Reshaping a minibinder for a LysR-type protein

The target is an HTH LysR-type domain-containing protein from Pseudomonadota, and the sequence here may represent just one domain. Its binding site is mostly helical, with leucine, phenylalanine and methionine side chains alongside arginines and other polar residues.

Target sequence: MRRTFNELYAFTVVARHRSFTSAAAHLGMSQSALSQTVKNLEENLGVRLLTRSTRSVSPTEAGERLLSRLGPQFDEMEDALEALNSDR

The starting design is an 81-residue minibinder that meets the target mainly through its second and third helices.

Starting sequence: SEEEEMEEEIEEIEELFEEIEELIEELRRRGKDDIDVFVVEEFADYLREVFNRLANFRAIRRAILRNLRSLLDMLKEIRRQ

The structures here are computed, so every effect on binding is a prediction rather than a measurement. Each variant is made from, and compared with, the parent sequence, meaning the best design so far. Replacements are always in the binder.

What does F57S do to a loop phenylalanine that rests against target L84? Prediction: Affinity is expected to stay about the same, and the parent sequence is kept. Serine only grazes L84, which suggests that the ring's contact contributes little.

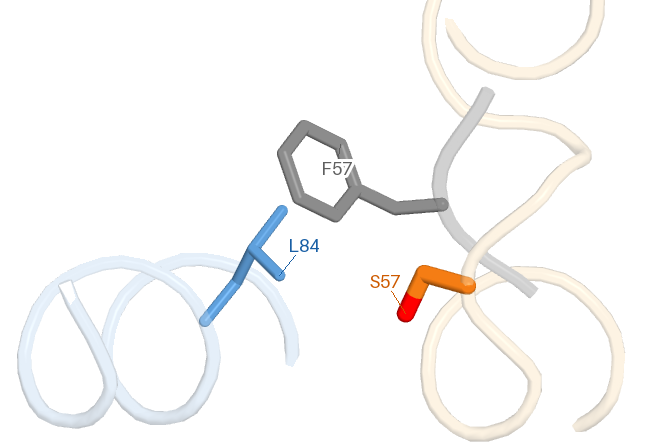
F57S beside target L84, with the old side chain in gray, the new one in orange and the target in blue. In every panel, a dashed line is a polar contact in that particular model; a bond that most other predictions lack is treated as absent in the text.

What happens when Y46P, L47V and R53K are combined in helix 2? Binder Y46 touches target T4, F74 and M77, L47 meets target M77, and R53 brushes target R2 and T4. Prediction: This variant is predicted to bind worse and is dropped. It has no reliable modeled pose. Proline may disrupt the helix, although its effect cannot be separated from the others.

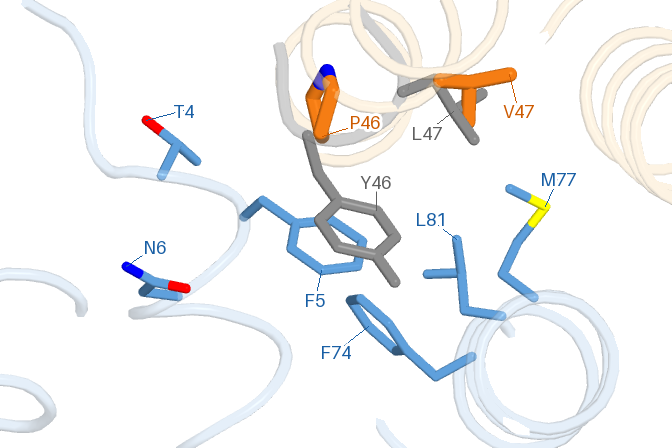
Y46P and L47V with target residues including T4, F74 and M77.

How does A63N fare in helix 3, where the alanine lies against target M77? Prediction: The replacement is expected to reduce affinity, so alanine stays. No dependable arrangement of the complex emerges, but a larger, polar side chain may fit poorly so close to a nonpolar methionine.

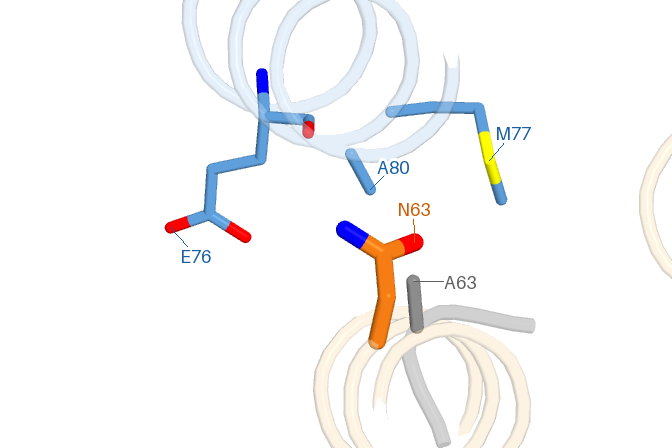
A63N with target E76, M77 and A80.

What follows from R53E, which reverses the charge of a helix 2 residue that only skims target R2 and T4? Prediction: Modeled binding is essentially unchanged, and the parent sequence stands. Glutamate barely reaches target R2, probably too loosely for their opposite charges to matter.

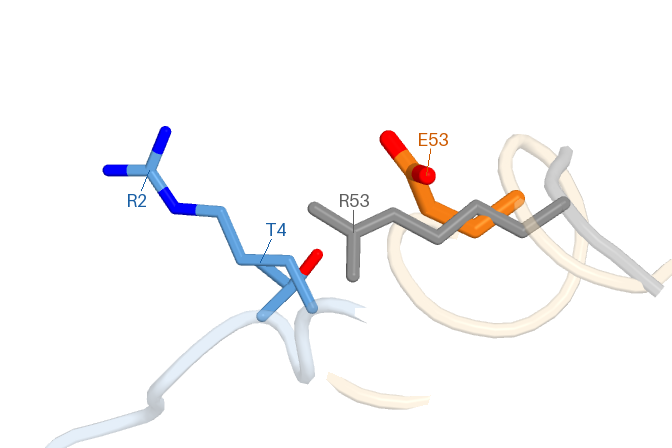
R53E near target R2 and T4.

What do I35A, V39A and N67T do together? In helix 2, I35 contacts target L45 and V39 contacts target L66 and L70, while N67 in helix 3 meets target Q73 and M77. Prediction: The variant is predicted to bind better and becomes the parent sequence.

Binder A35 still touches target L45, A39 now meets target L8, and T67 keeps only target Q73. Elsewhere, binder F38, F43 and S70 gain packing against target T4, F5 and Q73, respectively, while binder E42 leaves target L8 and binder Y46 leaves target T4 and F74. Smaller side chains may let the helices settle differently, but no single replacement can take the credit.

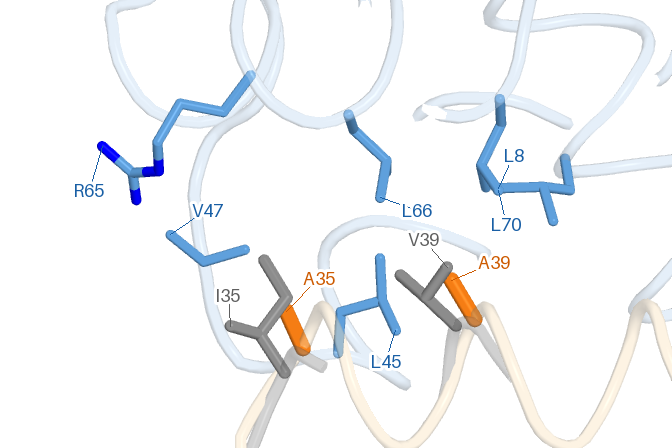
V39A and I35A with target residues including L8, L45, L66 and L70.

What about S70V in helix 3, where serine touches target Q73 and hydrogen-bonds to it? Prediction: Valine is expected to enhance affinity and is carried forward. It sits against Q73, while binder T67 now supplies a hydrogen bond to that residue. Binder Y46 gains contact with target M77, and binder D36 loses its salt bridge to target R69. The likely benefit is added nonpolar packing while the glutamine still has a polar partner.

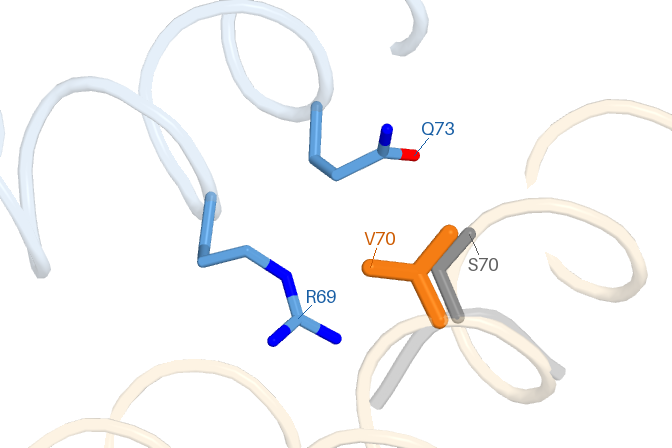
S70V beside target R69 and Q73.

How does T67S affect that arrangement, given that threonine both packs against and hydrogen-bonds to target Q73? Prediction: Little change in affinity is expected, and threonine remains. Serine keeps the hydrogen bond without the packing, while binder E49 and A63 pick up contacts with target R2 and M77, respectively. Threonine's methyl group appears dispensable.

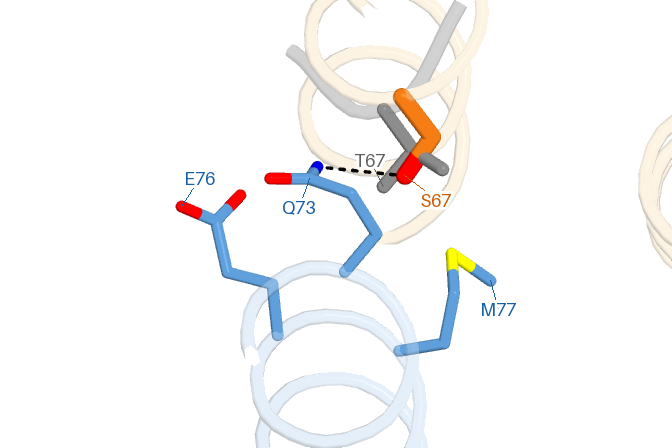
T67S with target Q73, E76 and M77.

What comes of combining A35W, A39E and I60Y? Binder A35 touches target L45, A39 touches target L8, and I60 in helix 3 nestles among target A80, L81 and L84. Prediction: The combination is predicted to bind far worse and is discarded. Its placement on the target is uncertain. Crowding by the large rings or a charge against leucine could be responsible, but this variant cannot distinguish them.

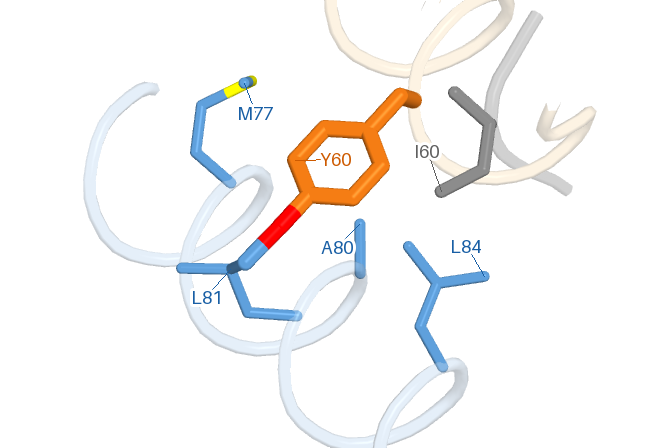
I60Y with target M77, A80, L81 and L84.

How does the binder respond to D33M, F43E and I64H? Loop residue D33 has no lasting target contact, F43 in helix 2 lies against target F5, L70, Q73 and F74, and I64 in helix 3 meets target M77. Prediction: These replacements are expected to reduce affinity greatly, and none is kept. There is no trustworthy pose to inspect. Putting charged or polar groups against a largely hydrophobic surface is a plausible cause, since they would shed water with little compensation.

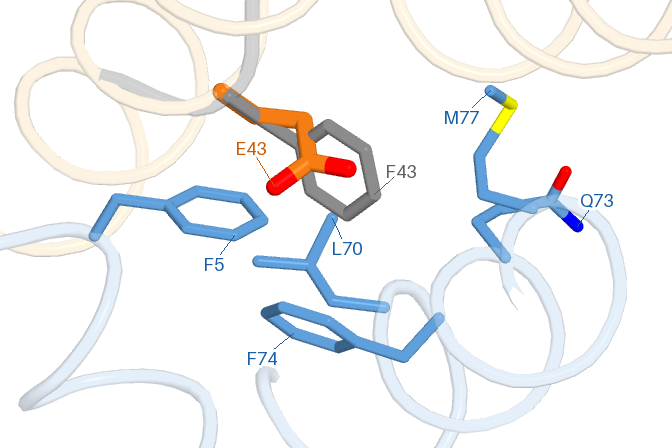
F43E, laid onto the earlier design's pose, with target F5, L70, Q73, F74 and M77.

What is the effect of M74D in helix 3, where methionine lies along target R69 and L70? Prediction: The variant is predicted to bind worse, so methionine stays. Aspartate touches R69 without forming a salt bridge and no longer reaches L70. Binder E77 also loses its salt bridge to target R69, and binder Y46 loses target M77. Nonpolar reach seems more useful here than a negative charge.

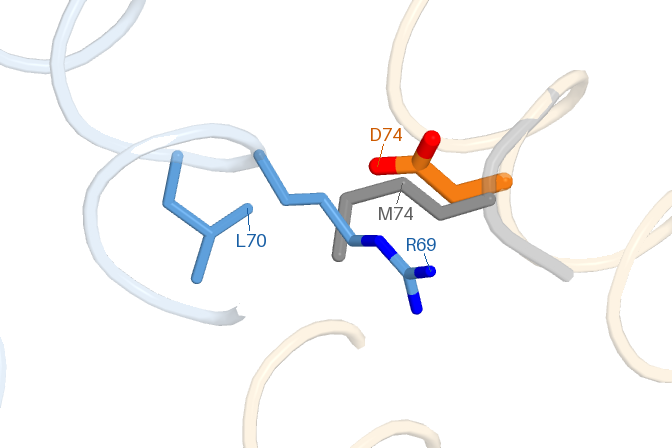
M74D beside target R69 and L70.

What does E42A do in helix 2, where glutamate rests on target T4? Prediction: This replacement is expected to enhance affinity greatly, and it joins the parent sequence. Alanine keeps the T4 contact, and binder F38, E41 and D45 all gain contact with target M1. Removing a long, charged side chain may let the target's N-terminal end lie closer to the helix. Alanine's preference for helices could also help.

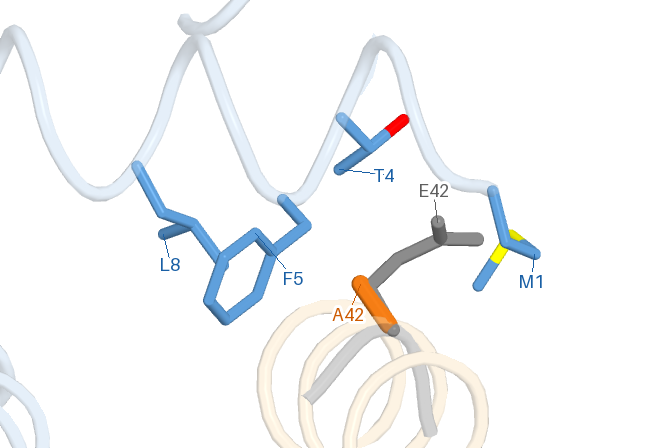
E42A with target M1, T4, F5 and L8.

How does R66K fare in helix 3, where arginine lies against target E76 and forms a salt bridge with it? Prediction: Expected affinity is about level, and arginine is retained. Lysine makes the same interactions, suggesting that either long, positive side chain serves.

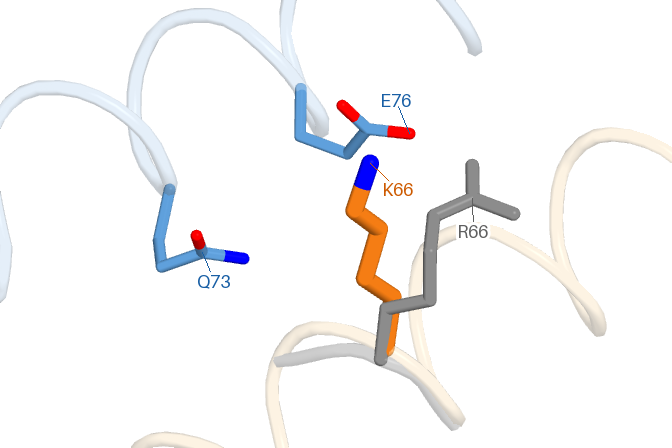
R66K near target Q73 and E76.

What happens with V70L, at the helix 3 valine that contacts target Q73? Prediction: The leucine variant is predicted to bind worse and is set aside. It still touches Q73, so the contacts do not explain the difference. With valine favored over both serine and leucine, the position may prefer a compact nonpolar shape.

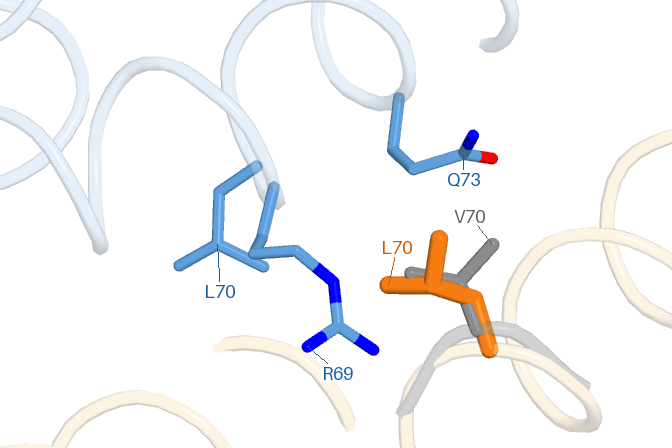
V70L with target R69, L70 and Q73.

What does L54H change in helix 2, where leucine meets target L84? Prediction: Binding is predicted to be similar, and the parent sequence carries on. Histidine also reaches L84, so this contact apparently tolerates a more polar partner, even though binder F38 loses target N44 and binder I60 loses target L84.

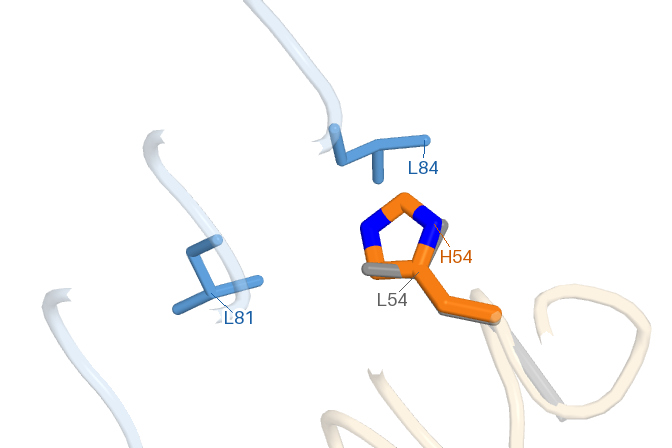
L54H beside target L81 and L84.

What results from the aromatic replacements E41Y, D45W and V70Y? Binder E41 and D45 in helix 2 both touch target M1, and V70 touches target Q73. Prediction: Together they are expected to reduce affinity, and they are not adopted.

Binder Y41 keeps target M1, W45 spans target M1, R2 and F5, and Y70 contacts target R69 and Q73 while hydrogen-bonding to the R69 backbone. Binder D36 regains its salt bridge to target R69. However, binder T67 loses its hydrogen bond to target Q73, and binder F38 and M74 lose target N44 and L70, respectively. The rings may make their contacts at the expense of a better existing fit, though none can be blamed individually.

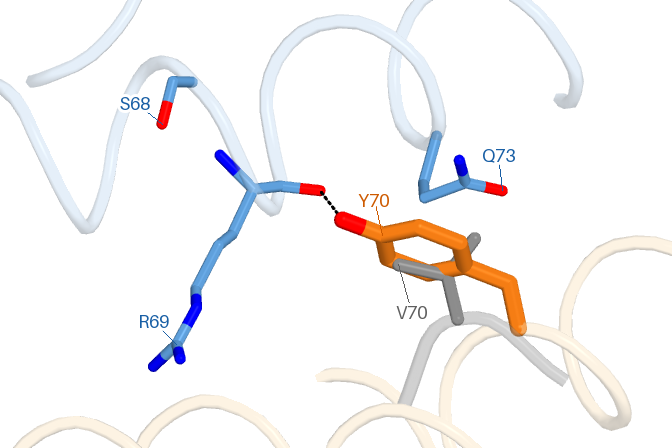
V70Y with target S68, R69 and Q73.

What about E21D in helix 1, where glutamate makes no consistent contact with the target? Prediction: No appreciable shift in affinity is expected, and glutamate stays. Aspartate is likewise away from the interface and carries the same charge, which probably explains the result.

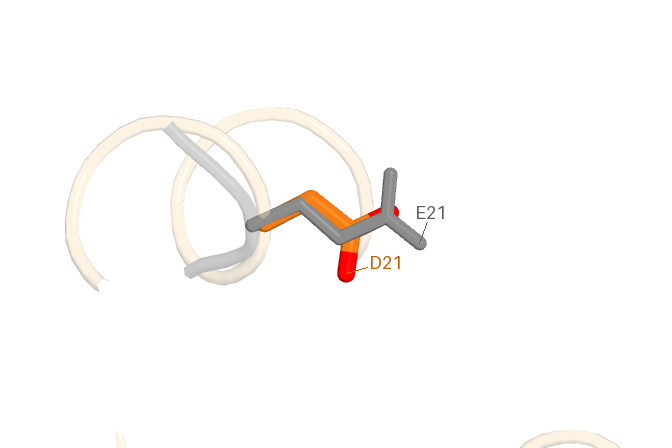
E21D, with no target residue close enough to be drawn.

How does N56S play out at a loop asparagine with no regular partner on the target? Prediction: The variant is predicted to bind about as well as the parent sequence, which is kept. Serine finds no partner either, so the interface probably sees little difference.

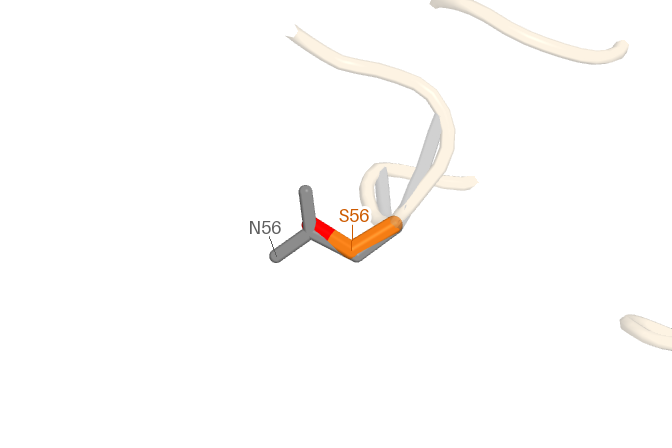
N56S, with no target residue near enough to show.

What does E77Q do to the helix 3 glutamate that forms a salt bridge with target R69? Prediction: Computed affinity holds roughly steady, and the replacement is not carried forward. Glutamine hydrogen-bonds to R69, suggesting that a neutral polar partner can stand in for the charged one.

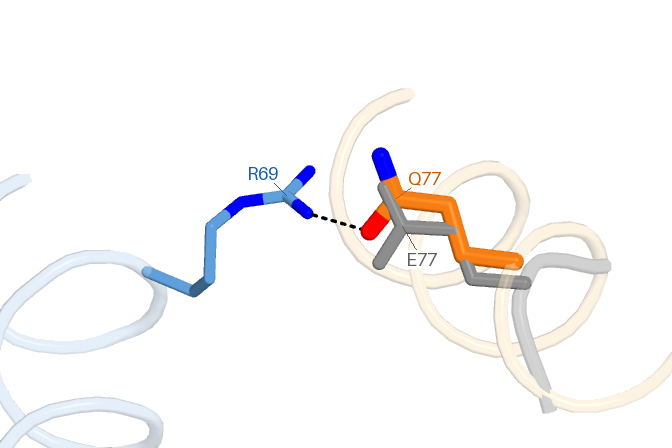
E77Q beside target R69.

What follows from F43V in helix 2, where the ring sits among target F5, L70, Q73 and F74? Prediction: Valine is expected to reduce affinity, so phenylalanine remains. The smaller side chain keeps target L70 and F74 but misses F5 and Q73, and binder Y46 loses target M77. Being hydrophobic is apparently not enough without the size to span this patch.

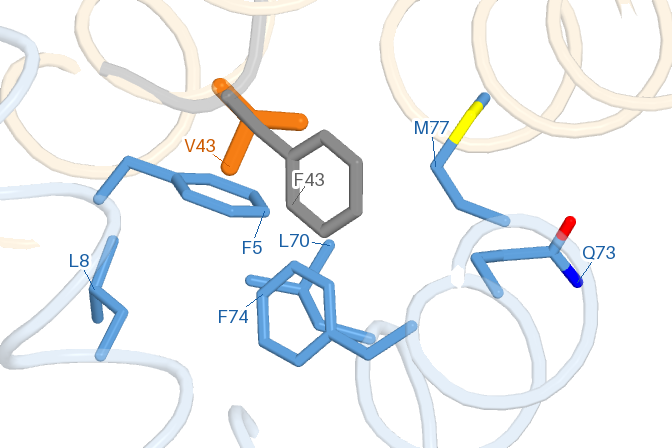
F43V with target residues including F5, L70, Q73 and F74.

The best design overall carries I35A, V39A, E42A, N67T and S70V. It is predicted to bind far better than the starting design, and its interface is modeled with confidence.

Final sequence: SEEEEMEEEIEEIEELFEEIEELIEELRRRGKDDADVFAVEAFADYLREVFNRLANFRAIRRAILRTLRVLLDMLKEIRRQ

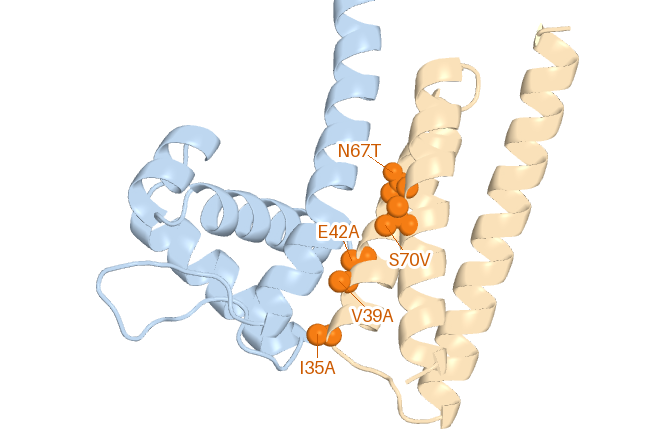
The final complex, with the target in pale blue, the binder in pale orange and side chains that differ from the start as orange spheres.

The predictions favor a binder that lays a largely hydrophobic face of helices 2 and 3 against this target. That face includes a large ring at binder position 43 for target F5, L70 and F74, and a long nonpolar side chain at binder position 74 for target R69 and L70. Binder Y46, L47 and I64 cover target M77, and binder I60 meets target A80, L81 and L84, although these positions are changed only in combinations.

Elsewhere, the predictions favor small side chains. The clearest case is alanine at binder position 42, facing target T4, while alanines at 35 and 39 are supported only as a group with N67T. Target Q73 is well served by a compact valine at binder position 70 and a hydroxyl at 67. A positive residue at binder position 66 pairs with target E76, and glutamate or glutamine at binder position 77 pairs with target R69.

The modeled results argue against asparagine at binder position 63, leucine at 70, aspartate at 74 and valine at 43. With less certainty about the individual causes, they also discourage proline within helix 2, charges against the hydrophobic surface, and bulky rings added where smaller side chains already fit.